# Side-chain swaps in a minibinder against a Pseudomonadota cation-binding protein

Target, a cation-binding protein from Pseudomonadota (possibly a single domain of it): MTFVRQIPRMLQDEHRATIAVLERLESILARAKPNSPPPSSNELNSALGDLSTAIEGEIGSHFAFEEQELFSRLRETGDHMIAELLTAEHEIILSLGRDVASLARQAKNAGFSEDSWRLFYPQGYELIERMVAHIQKEEMALLPIVDELLDEEQDEMLAMEYAGQR

Starting minibinder: MEGYEGSRIFRRRRERYRRALEIAVRVAREYLRSIGSDDRREFYSILFVLFTLVDENFPDFDDDGELEEYLDAALE

A model of the two together, with the target as the first chain:
């Protein structure tokens, strides 16, 4: 989808980056069994590190920006349902993501045990499922609203601020 | 190992879900046309209600026609 404003394009790019992280997680899970932890390796540890970094940094920042700058504006126009739905999904995803990231960091340091893998495997698949669904709803509904909601000055101001966050 | 089959199953499930959301979009548009509205705020309010219904019932629908009928009925 092509947008006039910069903000929905930047969010779409972040969605693509998030999907790439989730595809790496899926690759780890799909090559293993629910009760059989994969052996440690440098490749696995690198993927776990990238996963935990993305979950705790980039995804959290993406959700925070949406809630602070975009959902607040949706509420001001009188449509609270969209903002409430997406905020509730953010809360569930972040809570699950923190658990997955914690397990990933522990495994990067000490490998997966049978117990930690039994927690990581189903929660990893749940994170993928919830996050992909959330991204699809945002792209189908939220980003078009944002493209209409922001005027040119607001869009430029937010884009500069967002890029300044690095 | 042999992650290809597992990965294909996940991709198929994601594609089915995407189609379910696309059906919800179509239903919302057709509903607004049927009542003579082009209000985009009303469209998105209806759309998120339908997205909630898809989420509550996915993956119970294997037939796009069944899902479409269900969502149409929910708006009546």
């Amino acid at each position: 989808m092509t947008f006039v404003r910069q903000i929905p394009r930047m969010l779409q790019d972040e969605h693509r980056a998030t999907i790439a992280v989730l595809e790496r997680l899926e690759s780890i899970l799909a090559r293993a069994k629910p009760n059989s932890p994969p052996p440690s390796s440098n490749e696995l540890n690198s993927a776990l590190g990238d996963l935990s970094t993305a979950i705790e940094g980039e995804i959290g920042s993406h959700f925070a920006f949406e809630e602070q700058e975009l959902f607040s504006r949706l509420r001001e126009t009188g449509d609270h349902m969209i903002a409430e739905l997406l905020t509730a999904e953010h809360e569930i995803i972040l809570s699950l993501g923190r658990d997955v990231a914690s397990l990933a960091r522990q495994a990067k340091n000490a490998g997966f045990s049978e117990d930690s893998w039994r927690l990581f495997y189903p929660q990893g698949y749940e994170l993928i499922e919830r996050m992909v669904a959330h991204i699809q709803k945002e792209e189908m509904a939220l980003l078009p609203i944002v493209d209409e909601l922001l005027d040119e000055e607001q869009d430029e101001m937010l884009a500069m601020e967002y890029a300044g966050q690095r | 190992m042999e992650g290809y089959e597992g990965s294909r199953i996940f991709r198929r499930r994601r594609e089915r879900y995407r189609r379910a959301l696309e059906i919800a979009v179509r239903v919302a548009r057709e509903y607004l046309r049927s009542i003579g509205s082009d209000d985009r705020r009303e469209f998105y309010s209806i759309l998120f209600v339908l997205f909630t219904l898809v989420d509550e019932n996915f993956p119970d629908f294997d037939d796009d026609g069944e899902l479409e009928e269900y969502l149409d009925a929910a708006l009546e």

Every structure and binding effect described here was predicted by computation, not measured.

## Trial 1: R11E and E22K

The binder's R11, in the N-terminal loop, grazed target E26, and its E22, in the first helix, grazed target M140. With both charges reversed, the design ranked about level with the start, which remained the running best.

E11 made no lasting contact, while K22 lay against M140. Binder R40 traded its salt bridge to target E148 for one to D79. Both swapped positions seem peripheral enough to tolerate either charge.

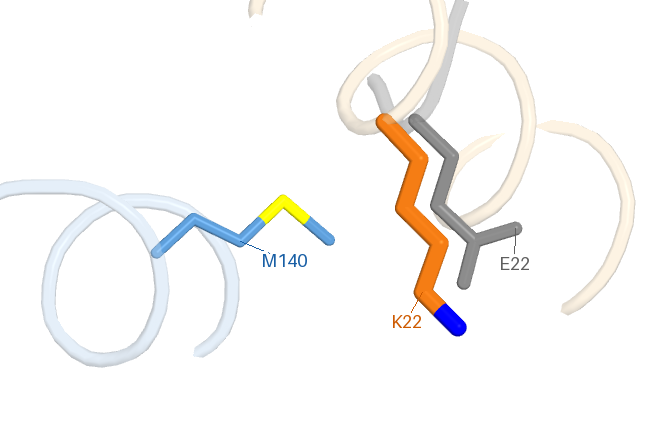
E22K beside target M140, with the old side chain in gray, the new one in orange and the target's residues in blue. Dashes in these pictures mark polar contacts in a single prediction; the text counts only contacts that most of the models share.

## Trial 2: S7G and R13Q

Loop residue S7 had brushed target E26 and A30, and R13, in the first helix, had formed a salt bridge with target E129. The pair made a poorer predicted binder and was dropped.

G7 still brushed E26, Q13 lost hold of the target, and the binder settled differently. The missing salt bridge or glycine's extra flexibility may have contributed, but the two could not be separated.

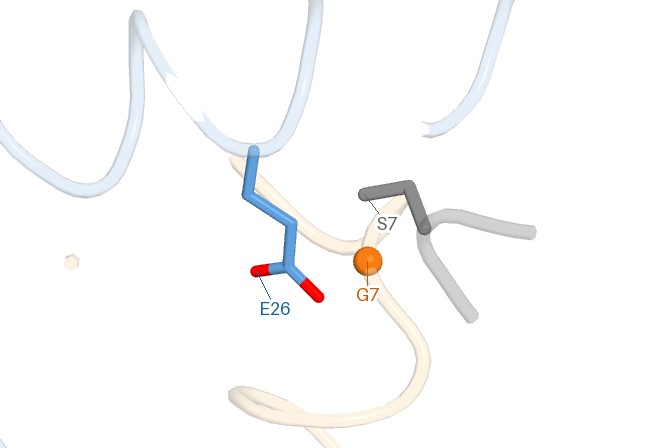
S7G with target E26.

## Trial 3: Y17H and F48H

Y17, in the first helix, had rested on target A133, while F48, in the second, sat among target I82, L85, L86 and A141. Two histidines left the ranking essentially unchanged and were not kept.

H17 only skimmed A133 and Q136, and H48 met target M81 and L85. A flat ring may have partly substituted for phenylalanine on this hydrophobic patch despite being more polar.

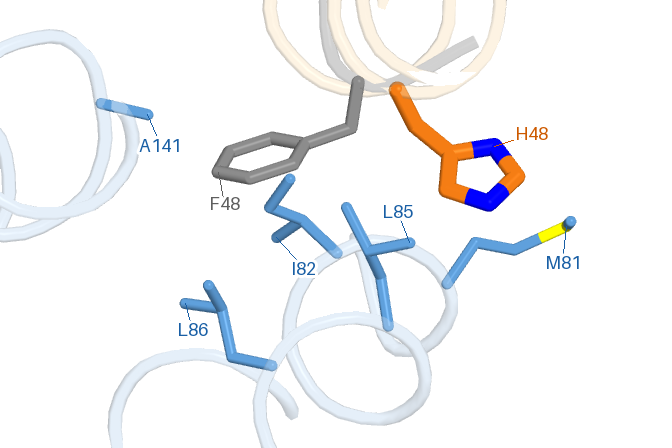
F48H among target M81, I82, L85, L86 and A141.

## Trial 4: E2H and G3Y

Neither E2 nor G3, near the binder's N-terminus, had engaged the target consistently. The variant ranked much like the running best, which stood.

H2 came lightly against target A30 and R31, and Y3 leaned on A30. Such contacts from a presumably mobile tail apparently added little.

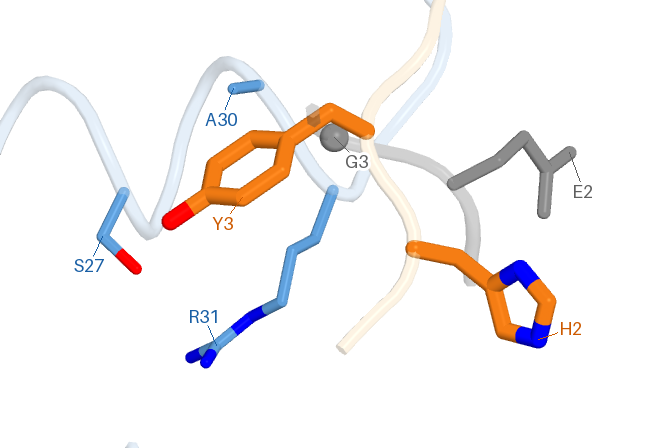
G3Y and E2H near target S27, A30 and R31.

## Trial 5: R14N and V49D

In the first helix, R14 had paired with target E26 and lain against V132. In the second, V49 had contacted target M81. The predicted binder was neither better nor poorer, so neither swap was retained.

N14 kept V132 and made a backbone hydrogen bond with target Q136, while D49 disengaged. Binder R18 gained a backbone hydrogen bond with Q136 and a salt bridge to target E139, which may have offset the losses.

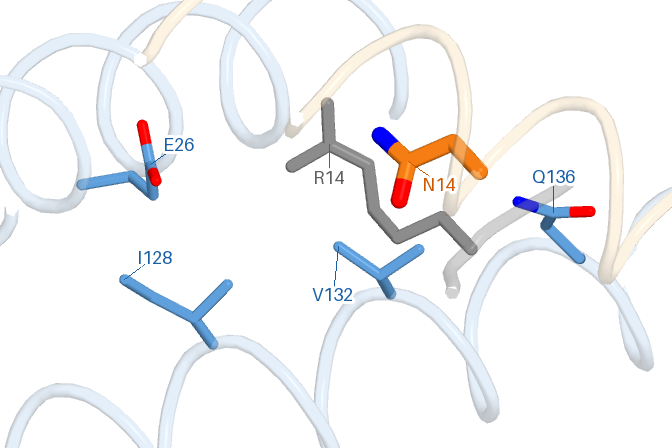
R14N with target E26, I128, V132 and Q136.

## Trial 6: R18F and S45T

R18, in the first helix, had lain against target M140, and S45, in the second, had hydrogen-bonded to target D79. This design ranked higher and became the running best.

F18 settled on target V132 and Q136, whereas T45 retained only a faint contact with D79. An aromatic ring covering valine and the aliphatic part of glutamine is a plausible source of the gain, though neither swap was tried alone.

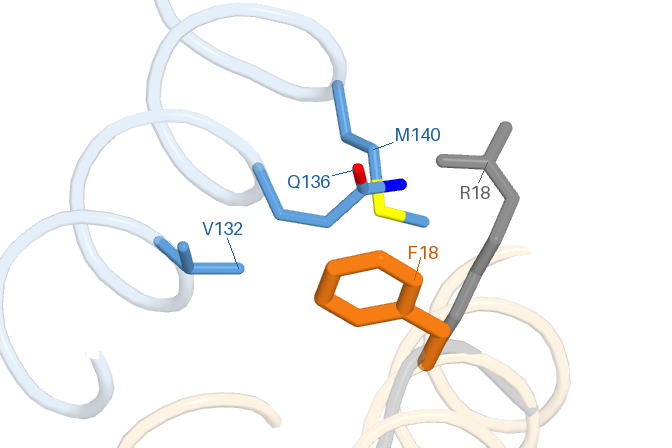
R18F with target V132, Q136 and M140.

## Trial 7: M1S and F51L

The binder's M1 had no regular partner, and F51, in the second helix, lay across target K137 and M140. The result was a better predicted binder, and both swaps were carried forward.

S1 stayed free, and L51 kept both of phenylalanine's partners. Nearby, binder L47 reached M140, F48 reached K137 and R41 reached target I145, although R14 and F18 lost V132. The smaller leucine may have let the second helix seat more closely.

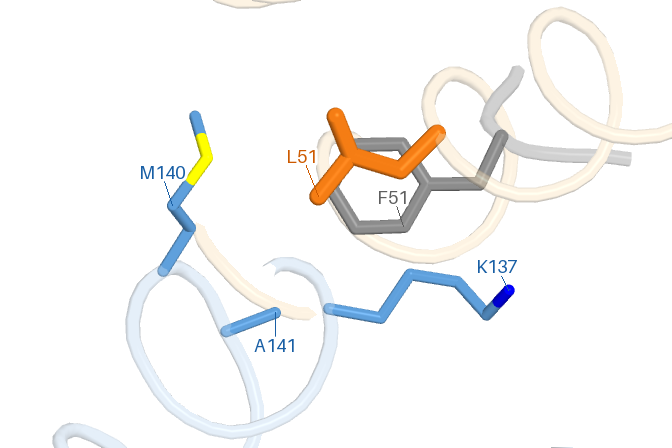
F51L with target K137, M140 and A141.

## Trial 8: Y4V and F48I

Loop residue Y4 had just reached target A30, while F48 now contacted target M81, I82, L85, L86, K137 and A141. The variant ranked lower and was set aside.

I48 missed M81 and L85, the two residues that histidine had reached in trial 3, so a ring may span this patch better than a branched chain. However, the binder also moved: V4 met target E139, and R14 lost its salt bridge to E26. Either swap could have been responsible.

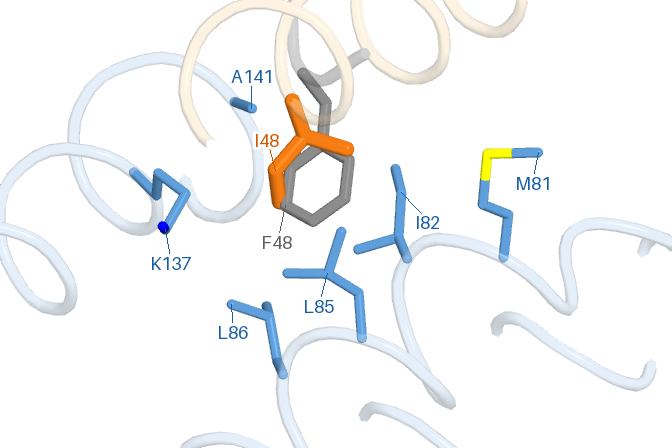
F48I among target M81, I82, L85, L86, K137 and A141.

## Trial 9: R11K and L47Y

R11 had no persistent contact in the running best, and L47, in the second helix, rested on target M140. A far poorer predicted binder resulted, and both swaps were discarded.

K11 remained unengaged. Y47 still touched M140, but binder L51 lost that residue and F48 lost M81. Since position 11 had tolerated a charge reversal, the likelier cause was the bulky tyrosine disturbing its neighbours' fit.

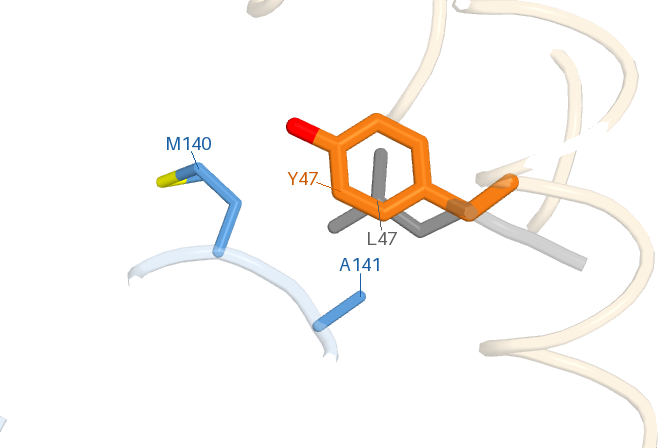
L47Y beside target M140 and A141.

## Trial 10: R13E and T52V

By now R13 only grazed target E129, and T52, in the second helix, lightly met target L85 and K137. The swaps lifted the design higher in the ranking, making it the new running best.

E13 had no regular partner, and V52 nestled against K137. The binder repositioned, with Y17 leaving target A133 and D55 no longer close to the like-charged target E89. Replacing a hydroxyl with a methyl probably suited lysine's hydrocarbon stem, and reduced repulsion may have helped, but neither swap was isolated.

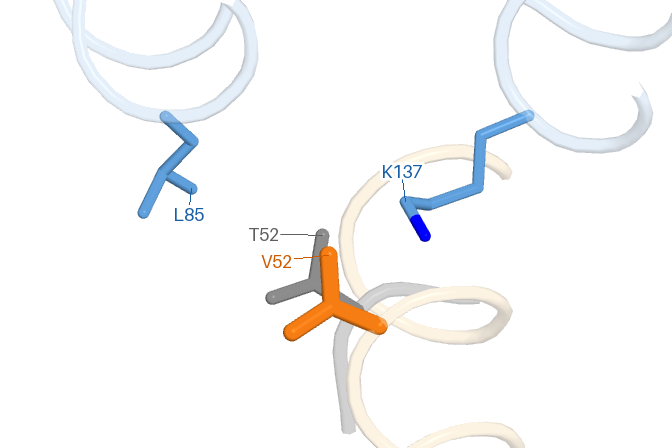
T52V with target L85 and K137.

## Trial 11: E13H and L47V

The binder's E13 had been free of the target, while L47 lay against target M140. This design ranked far lower, leaving the running best in place.

H13 gained a hydrogen bond to target E129, but V47 no longer reached M140. Valine is shorter than leucine and less suited to a helix. Together with trial 9, this suggested a narrow size preference at position 47, although both trials included a second swap.

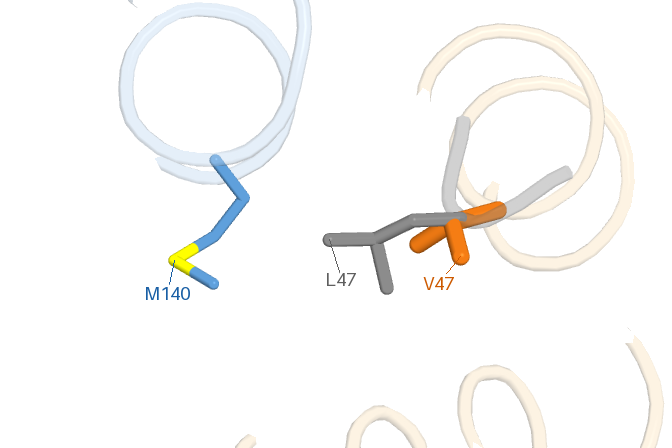
L47V beside target M140.

## Trial 12: G3I and D62P

G3, in the N-terminal loop, and D62, in a loop beyond the second helix, both lacked stable target contacts. Swapping them gave a much poorer predicted binder that was not pursued.

I3 met target I19, P62 stayed clear, and binder T45 gained contacts with target D79 and I82. These additions did not explain the drop. Position 3 had accepted tyrosine earlier, so proline may instead have strained the binder's own backbone.

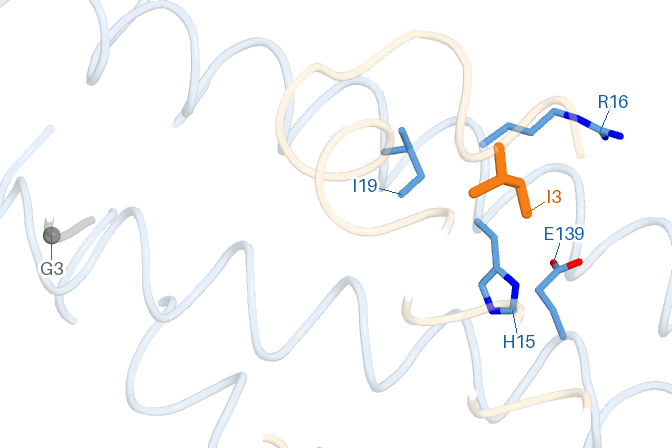
G3I near target H15, R16, I19 and E139, with the old binder laid onto the new pose.

## Trial 13: E2P and F10Y

In the N-terminal loop, E2 had no partner and F10 rested on target V132. The ranking hardly moved, and the running best was retained.

P2 stayed off the target, while Y10 kept V132 and added E26. The ring common to both side chains probably supplied what mattered, with the hydroxyl adding little.

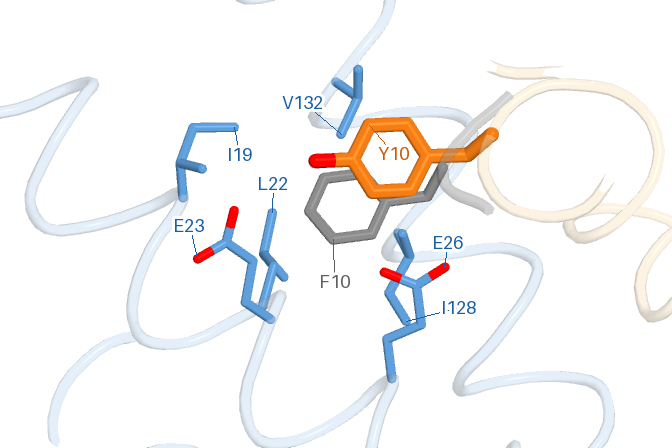
F10Y with target I19, L22, E23, E26, I128 and V132.

## Trial 14: R40S and V49K

In the second helix, R40 had lain along target E148 and formed a salt bridge with it, and V49 had contacted target M81. The variant was a comparable predicted binder and was not adopted.

S40 hydrogen-bonded to E148, and K49 kept M81, presumably through its methylene groups. Neither the salt bridge nor the valine appeared essential, in keeping with trials 1 and 5.

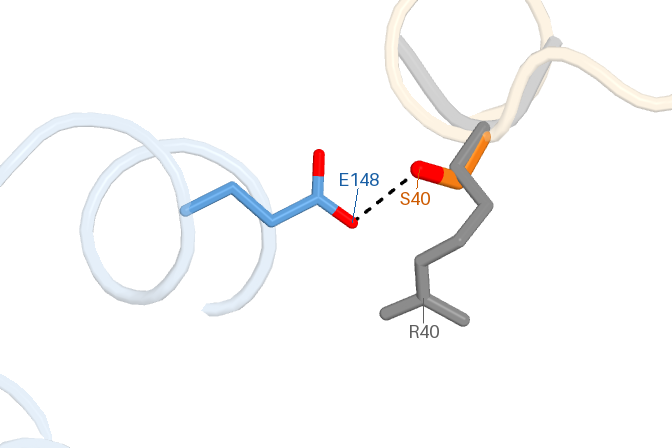
R40S beside target E148.

## Trial 15: Y4I and L51W

Loop residue Y4 had no consistent contact, whereas L51 bridged target K137 and M140. The design fell far lower in the ranking and was rejected.

The binder shifted, placing I4 against target I19, I135 and Q136. W51 kept M140 but lost K137, and binder L21 lost Q136. Tryptophan may have been too large, consistent with the gain when leucine replaced phenylalanine. Yet both swaps at position 4 accompanied a displaced binder and a lower rank, so the cause remained uncertain.

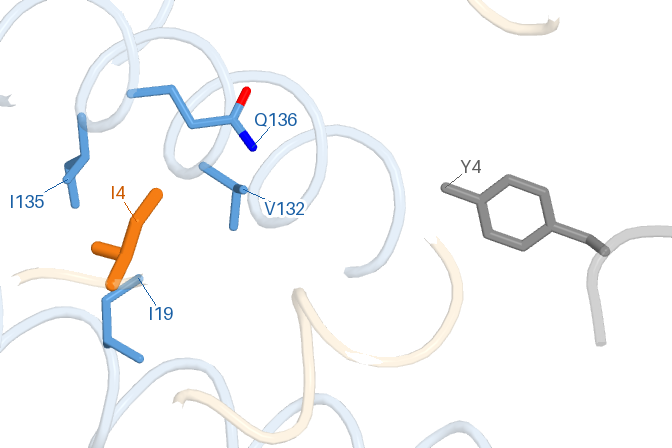
Y4I near target I19, V132, I135 and Q136, with the old binder laid onto the new pose.

## The overall best design

The design from trial 10 was the overall best, carrying M1S, R13E, R18F, S45T, F51L and T52V. It was a far better predicted binder than the start, and its interface was modelled with confidence.

Final sequence: SEGYEGSRIFRRERERYFRALEIAVRVAREYLRSIGSDDRREFYTILFVLLVLVDENFPDFDDDGELEEYLDAALE

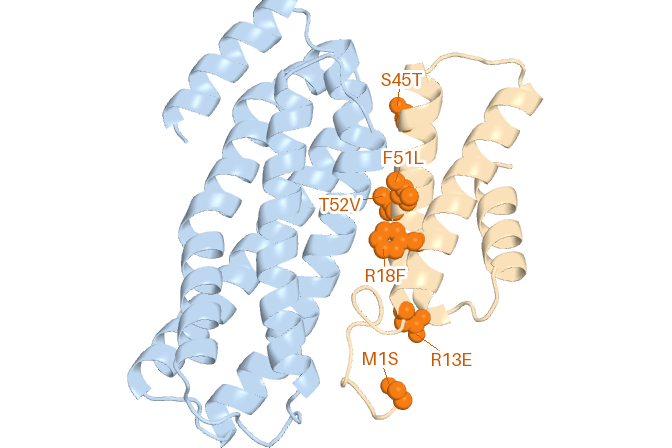
The final complex, with the target in pale blue, the binder in pale orange and side chains that differ from the start as orange spheres.

## What this target wants from a binder

The predictions favored a largely nonpolar face on the binder's second helix, though paired swaps left each preference an inference. F48 covered the target's M81, I82, L85, L86 and A141 and also reached K137, with a ring appearing preferable there. Leucines at 47 and 51 suited target M140, and L51 and V52 lay along K137. Binder Y44, never swapped, covered target A141, P144 and I145.

Outside that helix, the favored design placed F18 on target Q136, L21 on Q136 and M140, and I9 and F10 on V132. Salt bridges joined binder R14, R40, R41 and D55 to target E26, E148, D79 and K137, respectively. Those from R14 and R40 seemed replaceable, while R41 and D55 went untested. Positions 22 and 49 accepted charged residues.

The predictions argued against large aromatics at 47 and 51, shortening 47 to valine and, more tentatively, branched aliphatic residues at 4 or proline at 62. Extra contacts from the N-terminal tail never accompanied a higher rank, so the modelled priority was a close fit around target K137 and M140 and the neighbouring hydrophobic patch.